Student: The target is a polyketide cyclase/dehydrase from Nitrosococcus: MVSAQSSIVIVRPVDDVFQFISVNFFQNYPKWSPEVVELEKLSDGPVKVDTLGRQIRNDQGRRTESRFRVTQFEPNRCFSCEGTAQTPFRVIYNFESFDQATKVKFTFELLRVDFFMRPFEKLIEAAIRGGADRVMHNLKGLLEEEATEPSGSAKR

The starting design is a 78-residue minibinder: SKLEKMLREFARILAQTDADIDRDREENGGAVSVSKMVDQLLARISKVKDKKSRRIFFASANAPRAFLDDLKAEFGFN

Folding the sequences together gives this model.
Amino acid sequence: MVSAQSSIVIVRPVDDVFQFISVNFFQNYPKWSPEVVELEKLSDGPVKVDTLGRQIRNDQGRRTESRFRVTQFEPNRCFSCEGTAQTPFRVIYNFESFDQATKVKFTFELLRVDFFMRPFEKLIEAAIRGGADRVMHNLKGLLEEEATEPSGSAKR
Amino acid sequence: SKLEKMLREFARILAQTDADIDRDREENGGAVSVSKMVDQLLARISKVKDKKSRRIFFASANAPRAFLDDLKAEFGFN
């Protein structure tokens, strides 16, 4: 297993942050991951443990499909998914409220890495960390902008 | 043996790449340019004198390149 974490402070109440990322995952995910060109909730009803999803991503002409399942859904504390793509993966969002802000910790895990990839684990970890950092920065921008947006005027 | 010598040479190149990652991370507040690290790895392989070793090392390095491309496509890691 190879994993990396990134964290960021979002100046928003934890209820807003958790709802944006988890409750409204199927509405908002393409906003912080614009490579997602198709996103489908395969389960009926609200997002919960065992909710199934499917996504198609397009990265510069390369299209991929993956399926995932919600594995943790703890309001204002944790939202987690496991994917069933070519390489099994897990993503975990942890939320911690303090003052009028939320600390979000994002963990990405590759659950299996081929034996031949072991010499390159530091490089793979660096790539995952870079991706995690970008997810956190994108989410901060989206959540702080949407909350403070006074109708599309010039931004700070 | 020839194989042992080749494996030690590749291990040294990989250790140099790991050191580059550590240096880049320290110099950039934890951030690492993966494309730069891959370029440096490939540049080191290109300087290997023995043609057969060089060919094998490029083939070995192609697996992580392809894997990183798949990660980027599947998860949006740029």
């Amino acid at each position: 297993m190879v994993s990396a974490q990134s964290s960021i402070v979002i100046v928003r109440p934890v209820d807003d942050v958790f709802q944006f990322i988890s409750v409204n995952f199927f509405q908002n995910y393409p906003k912080w991951s614009p490579e997602v060109v198709e996103l489908e909730k395969l389960s009926d009803g609200p997002v919960k443990v065992d909710t199934l999803g499917r996504q198609i991503r397009n990265d510069q002409g390369r299209r991929t499909e993956s399926r995932f399942r919600v594995t943790q859904f703890e309001p204002n504390r944790c939202f987690s998914c496991e994917g069933t793509a070519q390489t099994p993966f897990r993503v975990i969002y942890n939320f911690e409220s303090f003052d009028q802000a939320t600390k979000v910790k994002f963990t990405f895990e590759l659950l299996r890495v081929d034996f031949f990839m072991r010499p390159f684990e530091k490089l793979i970890e660096a790539a995952i960390r870079g991706g995690a950092d970008r997810v956190m920065h994108n989410l901060k921008g989206l959540l702080e902008e949407e909350a403070t947006e006074p109708s599309g005027s010039a931004k700070r | 043996s020839k194989l042992e010598k080749m494996l030690r040479e590749f291990a040294r190149i990989l250790a140099q790449t790991d050191a580059d990652i550590d240096r880049d991370r320290e110099e950039n507040g934890g951030a690492v340019s993966v494309s730069k690290m891959v370029d440096q790895l490939l540049a080191r392989i290109s300087k290997v004198k023995d043609k057969k070793s060089r060919r094998i090392f490029f083939a070995s390095a192609n697996a992580p390149r392809a894997f990183l491309d798949d990660l980027k496509a599947e998860f949006g890691f740029n």

How does it sit?

Tutor: All structures and outcomes here are computed, not measured. The binder's first two helices lie against the target from F120 to A127, with binder D22 and R25 forming salt bridges to target K122 and E125. Helix 3 and the tail meet hydrophobic target residues, including F89, F108, L110 and I124, and the polar R57, R62 and T64.

Student: What about M to I at position 37 with F to S at position 67?

Tutor: That candidate is predicted to impair binding severely, and no reliable pose emerges. Binder M37 only grazes target L123, whereas F67, in helix 3, rests against target T87, L110, M117 and I124. Losing that ring is the likelier cause, though neither edit is isolated.

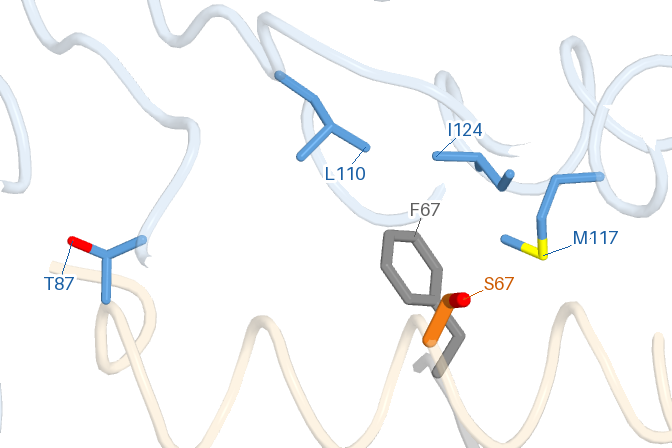
F to S at position 67 near target T87, L110, M117 and I124, with the old side chain gray, the new orange and target residues blue. Each close-up shows one of several predicted models, with close polar atoms joined by dashes; the text goes by what most predictions agree on, which may be fewer bonds.

Student: Q to E at position 16?

Tutor: Predicted binding is essentially unchanged. Neither side chain keeps contact with the target from this spot in helix 1, and the start remains the working design.

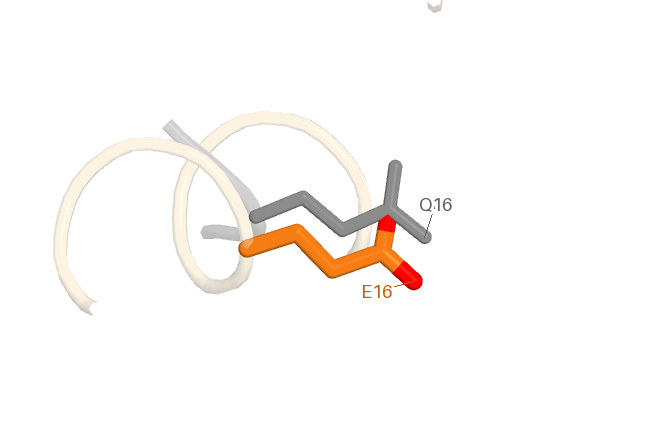
Q to E at position 16, with no target residue close enough to draw.

Student: M to Y at position 37 and F to L at position 77?

Tutor: Together they are computed to be strongly unfavorable. Position 37 still just brushes target L123. In the tail, leucine keeps target I128 and G131 but loses F108, and binder V32 leaves target A126. The missing aromatic contact may matter.

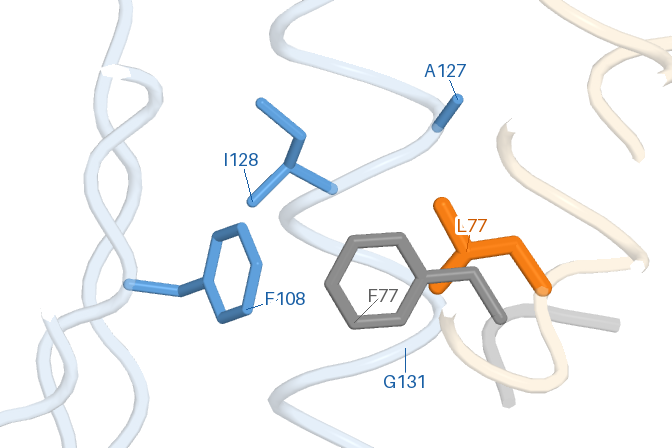
F to L at position 77, with target F108, I128 and G131.

Student: F to D at position 67 and E to H at position 74?

Tutor: These are predicted to impair binding greatly, leaving no dependable pose. Aspartate would put a charge in F67's hydrophobic patch, which is probably costly. Binder E74, which touches target T64 and hydrogen-bonds through its backbone to target R57, may also be missed.

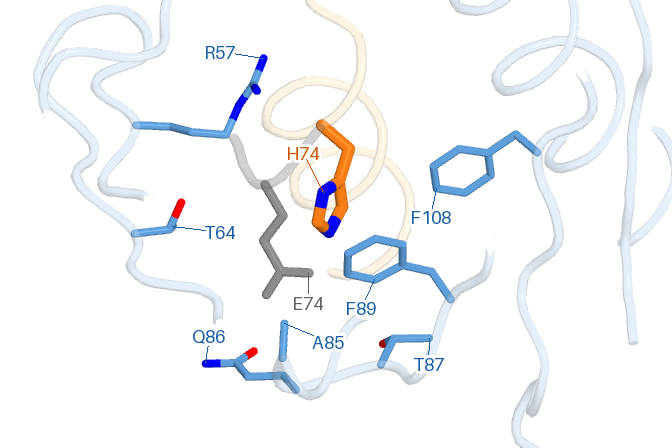
E to H at position 74, overlaid on the earlier pose, with target R57 and T64.

Student: V to M at position 34 and F to L at position 75?

Tutor: This pair is computed to be highly unfavorable, and its placement is uncertain. Originally, V34 in helix 2 sits against target A126 and A127, and F75 in helix 3 against target F89 and F108. Methionine may be too long to fit against those alanines.

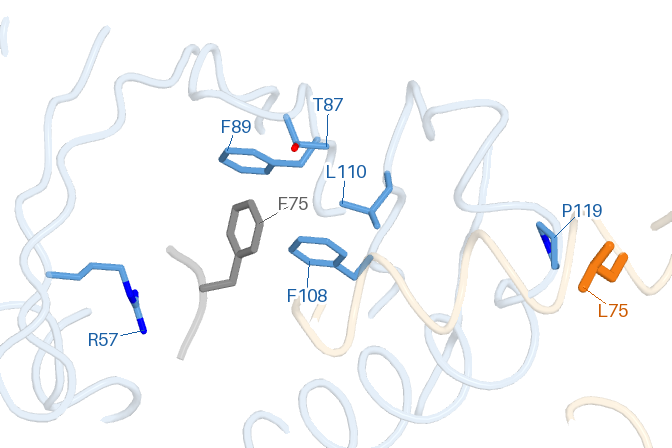
F to L at position 75, overlaid on the earlier pose, with target R57, F89 and F108.

Student: R to H at position 25?

Tutor: It is predicted to impair binding. Helix 1 loses its salt bridge to target E125, presumably because histidine is shorter and mostly neutral. New contacts from binder D22 and G76 apparently do not compensate.

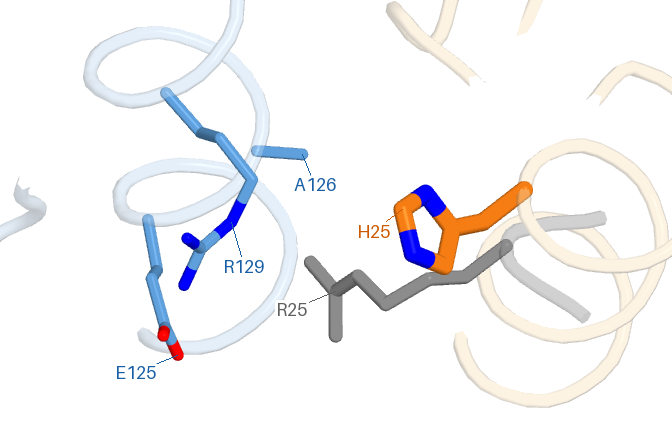
R to H at position 25, with target E125, A126 and R129.

Student: D to Y at position 18 and K to R at position 72?

Tutor: The candidate is computed to be very unfavorable, with no trustworthy pose. Binder D18 lies against target K122, while binder K72 hardly reaches target D59. A bulky, neutral tyrosine may suit that lysine poorly, but either edit could contribute.

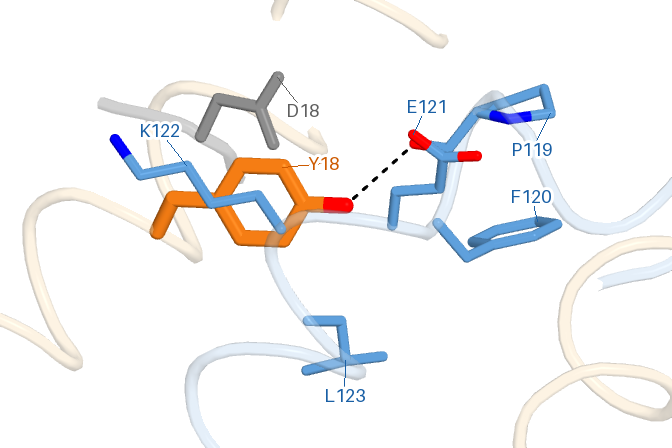
D to Y at position 18, with target P119 through L123.

Student: D to W at position 22 and L to M at position 41?

Tutor: These edits are predicted to impair binding. M41 in helix 2 engages target F120 more than leucine does, but W22 gives up the salt bridge to target K122, which probably outweighs the gain.

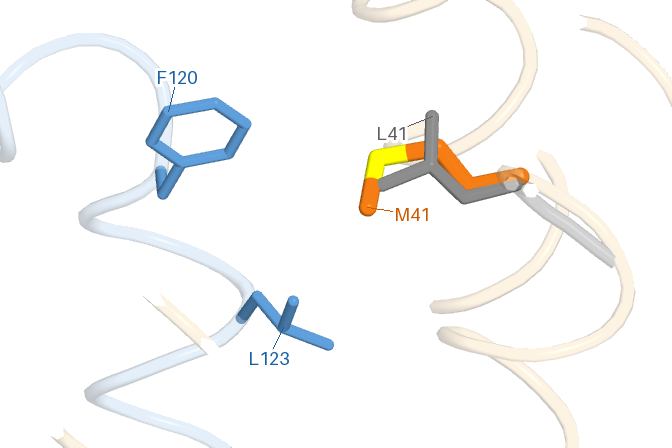
L to M at position 41, with target F120 and L123.

Student: F to L at position 75 alone?

Tutor: That is computed to be about neutral, and is not kept. Leucine retains target F89 and F108, though the backbone hydrogen bond to target R57 goes. This tolerance points to M34, alone or in combination, as the earlier pair's problem.

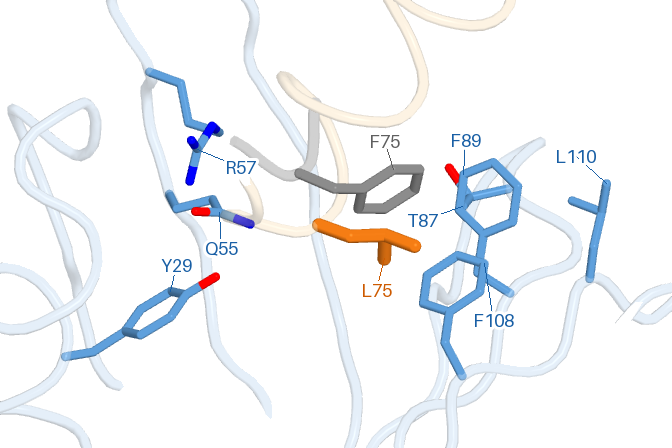
F to L at position 75, with target R57, F89 and F108.

Student: G to S at position 76 and N to W at position 78?

Tutor: Predicted binding hardly moves, so neither is kept. In the tail, S76 gains hydrogen bonds to target S33 and E35, and position 78 trades target R134 for an aromatic cluster including F89, F106 and F108. Binder A73 loses target R62 and T64, perhaps offsetting this.

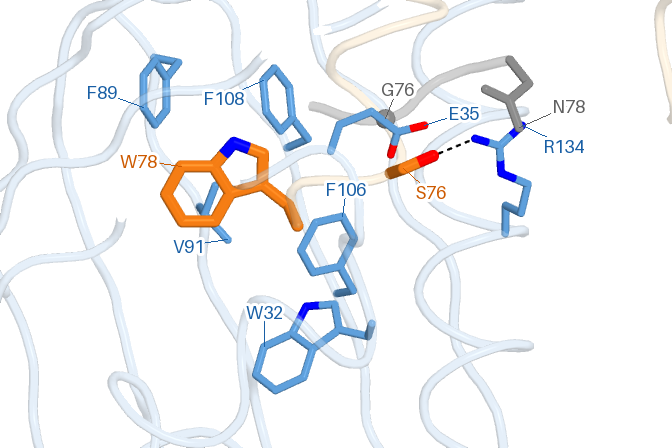
G to S at position 76 and N to W at position 78, the old binder overlaid on the new pose, with target E35, F89, F108 and R134.

Student: F to S at position 67 and F to W at position 75?

Tutor: They are predicted to impair binding sharply, and the binder cannot be placed reliably. Serine again removes the ring facing target L110, M117 and I124, and tryptophan might crowd target F89 and F108.

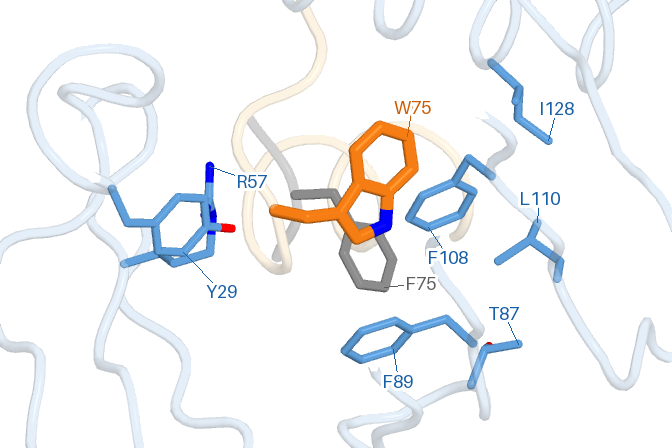
F to W at position 75, with target F89, F108 and L110.

Student: V to W at position 38 and L to Y at position 68?

Tutor: The combination is computed to be unfavorable. W38 keeps target L123 and adds F120, but Y68 exchanges target L123 and I124 for A127, and binder A73 loses its hydrogen bond to target T64. The larger rings may disturb the seating of helix 3.

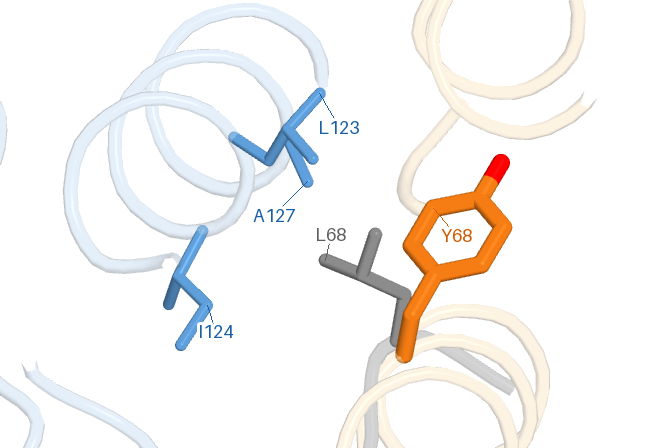
L to Y at position 68, with target L123, I124 and A127.

Student: L to V at position 14 and S to D at position 33?

Tutor: This candidate is predicted to improve binding and becomes the working design. Position 14, in helix 1, shifts from target F120 to P119, and binder G76 gains a backbone hydrogen bond to target R134. Position 33 has no lasting target contact either way. Aspartate might stabilize the start of helix 2, but the contacts do not settle which edit helps.

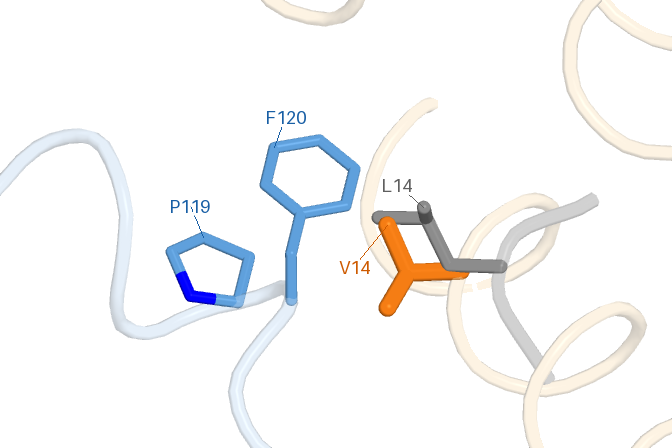
L to V at position 14, with target P119 and F120.

Student: P to G at position 64?

Tutor: It is computed to be favorable and is carried forward. Proline presses against target M117 and F120 while glycine only skims them, so the contacts do not explain the gain. Removing the rigid proline may let helix 3 settle better.

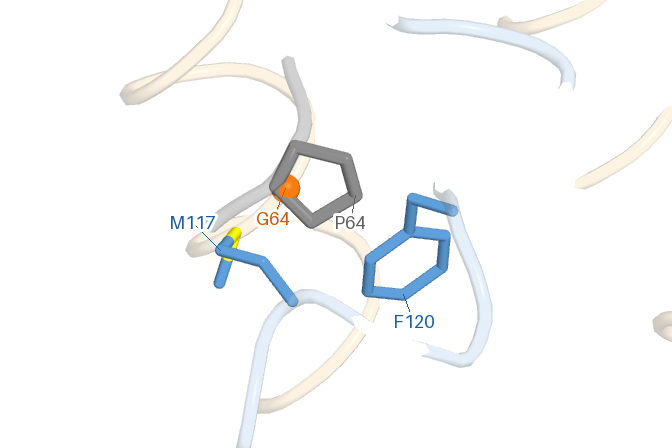
P to G at position 64, with target M117 and F120.

Student: I to N at position 21 and D to Y at position 69?

Tutor: These are predicted to impair binding badly, with no convincing pose. I21 in helix 1 covers target K122 and L123, whereas binder D69 scarcely meets target R62. Making position 21 polar is the more plausible cause.

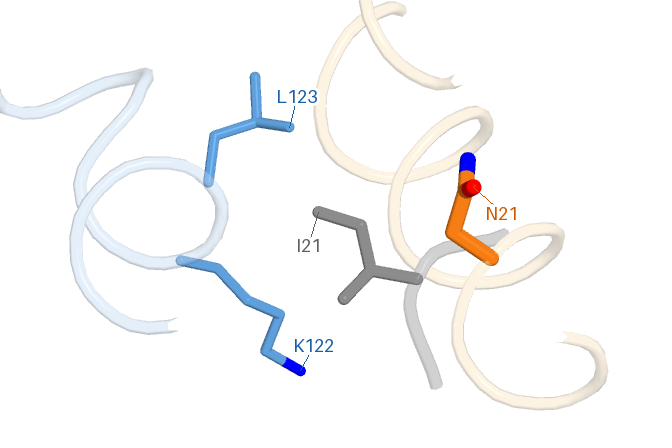
I to N at position 21, overlaid on the earlier pose, with target K122 and L123.

Student: K to N at position 72 and E to F at position 74?

Tutor: That pair is computed to be unfavorable. In the working design, K72 forms a salt bridge with target D59, which asparagine cannot make. F74 keeps the backbone bond to target R57 and reaches target F89 and F108, but abandons target T64, A85 and Q86, including a hydrogen bond to Q86. Aromatic packing seemingly fails to replace those polar links.

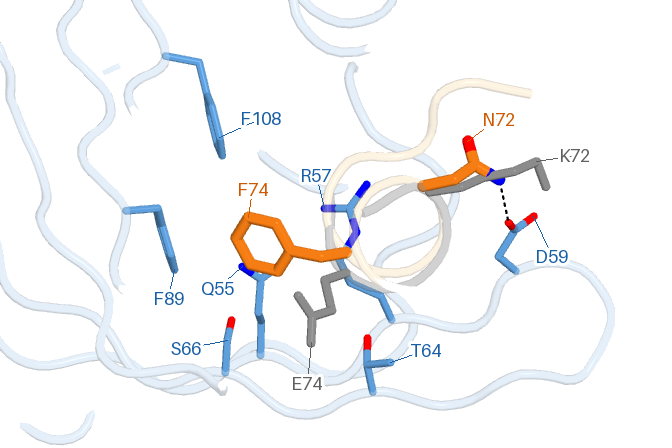
K to N at position 72 and E to F at position 74, with target R57, D59, F89 and F108.

Student: V to L at position 14 and G to A at position 64?

Tutor: Together they are predicted to improve binding, and both are kept. L14 returns from target P119 to F120, binder F10 also leaves P119, and A64 restores packing against target M117 and F120. Alanine suits helices and may supply contact without proline's constraint, though the credit cannot be divided.

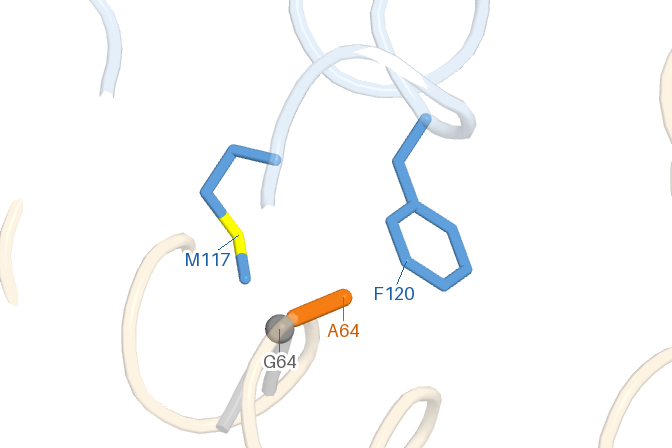
G to A at position 64, with target M117 and F120.

Student: Which design is best overall?

Tutor: This working design, which has a confidently modelled interface and is predicted to bind far better than the start. Its net edits are S to D at position 33 and P to A at position 64: SKLEKMLREFARILAQTDADIDRDREENGGAVDVSKMVDQLLARISKVKDKKSRRIFFASANAARAFLDDLKAEFGFN

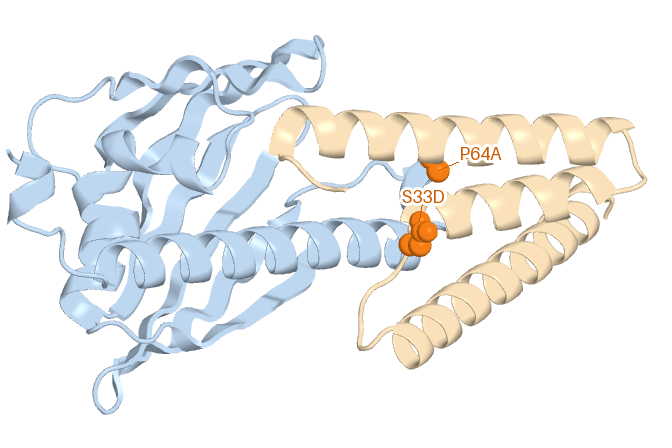
The final complex, target pale blue and binder pale orange, with side chains that differ from the start as orange spheres.

Student: What does this target want from a binder?

Tutor: The predictions favor a hydrophobic face: aliphatic I21, V34, V38 and L68 around target L123 to A127, aromatic F67 against target L110, M117 and I124, and F77 against target F108. Position 75 accepts phenylalanine or leucine. Near target F120, they favor a small residue over proline at position 64, best as alanine alongside L14.

They also favor complementary charges: binder D22, R25 and K72 opposite target K122, E125 and D59, plus binder E74 hydrogen-bonding to target Q86. They disfavor breaking those links, putting polar residues at 21 or 67, or adding bulk at 34, 38 and 68, although most of that evidence comes from paired edits.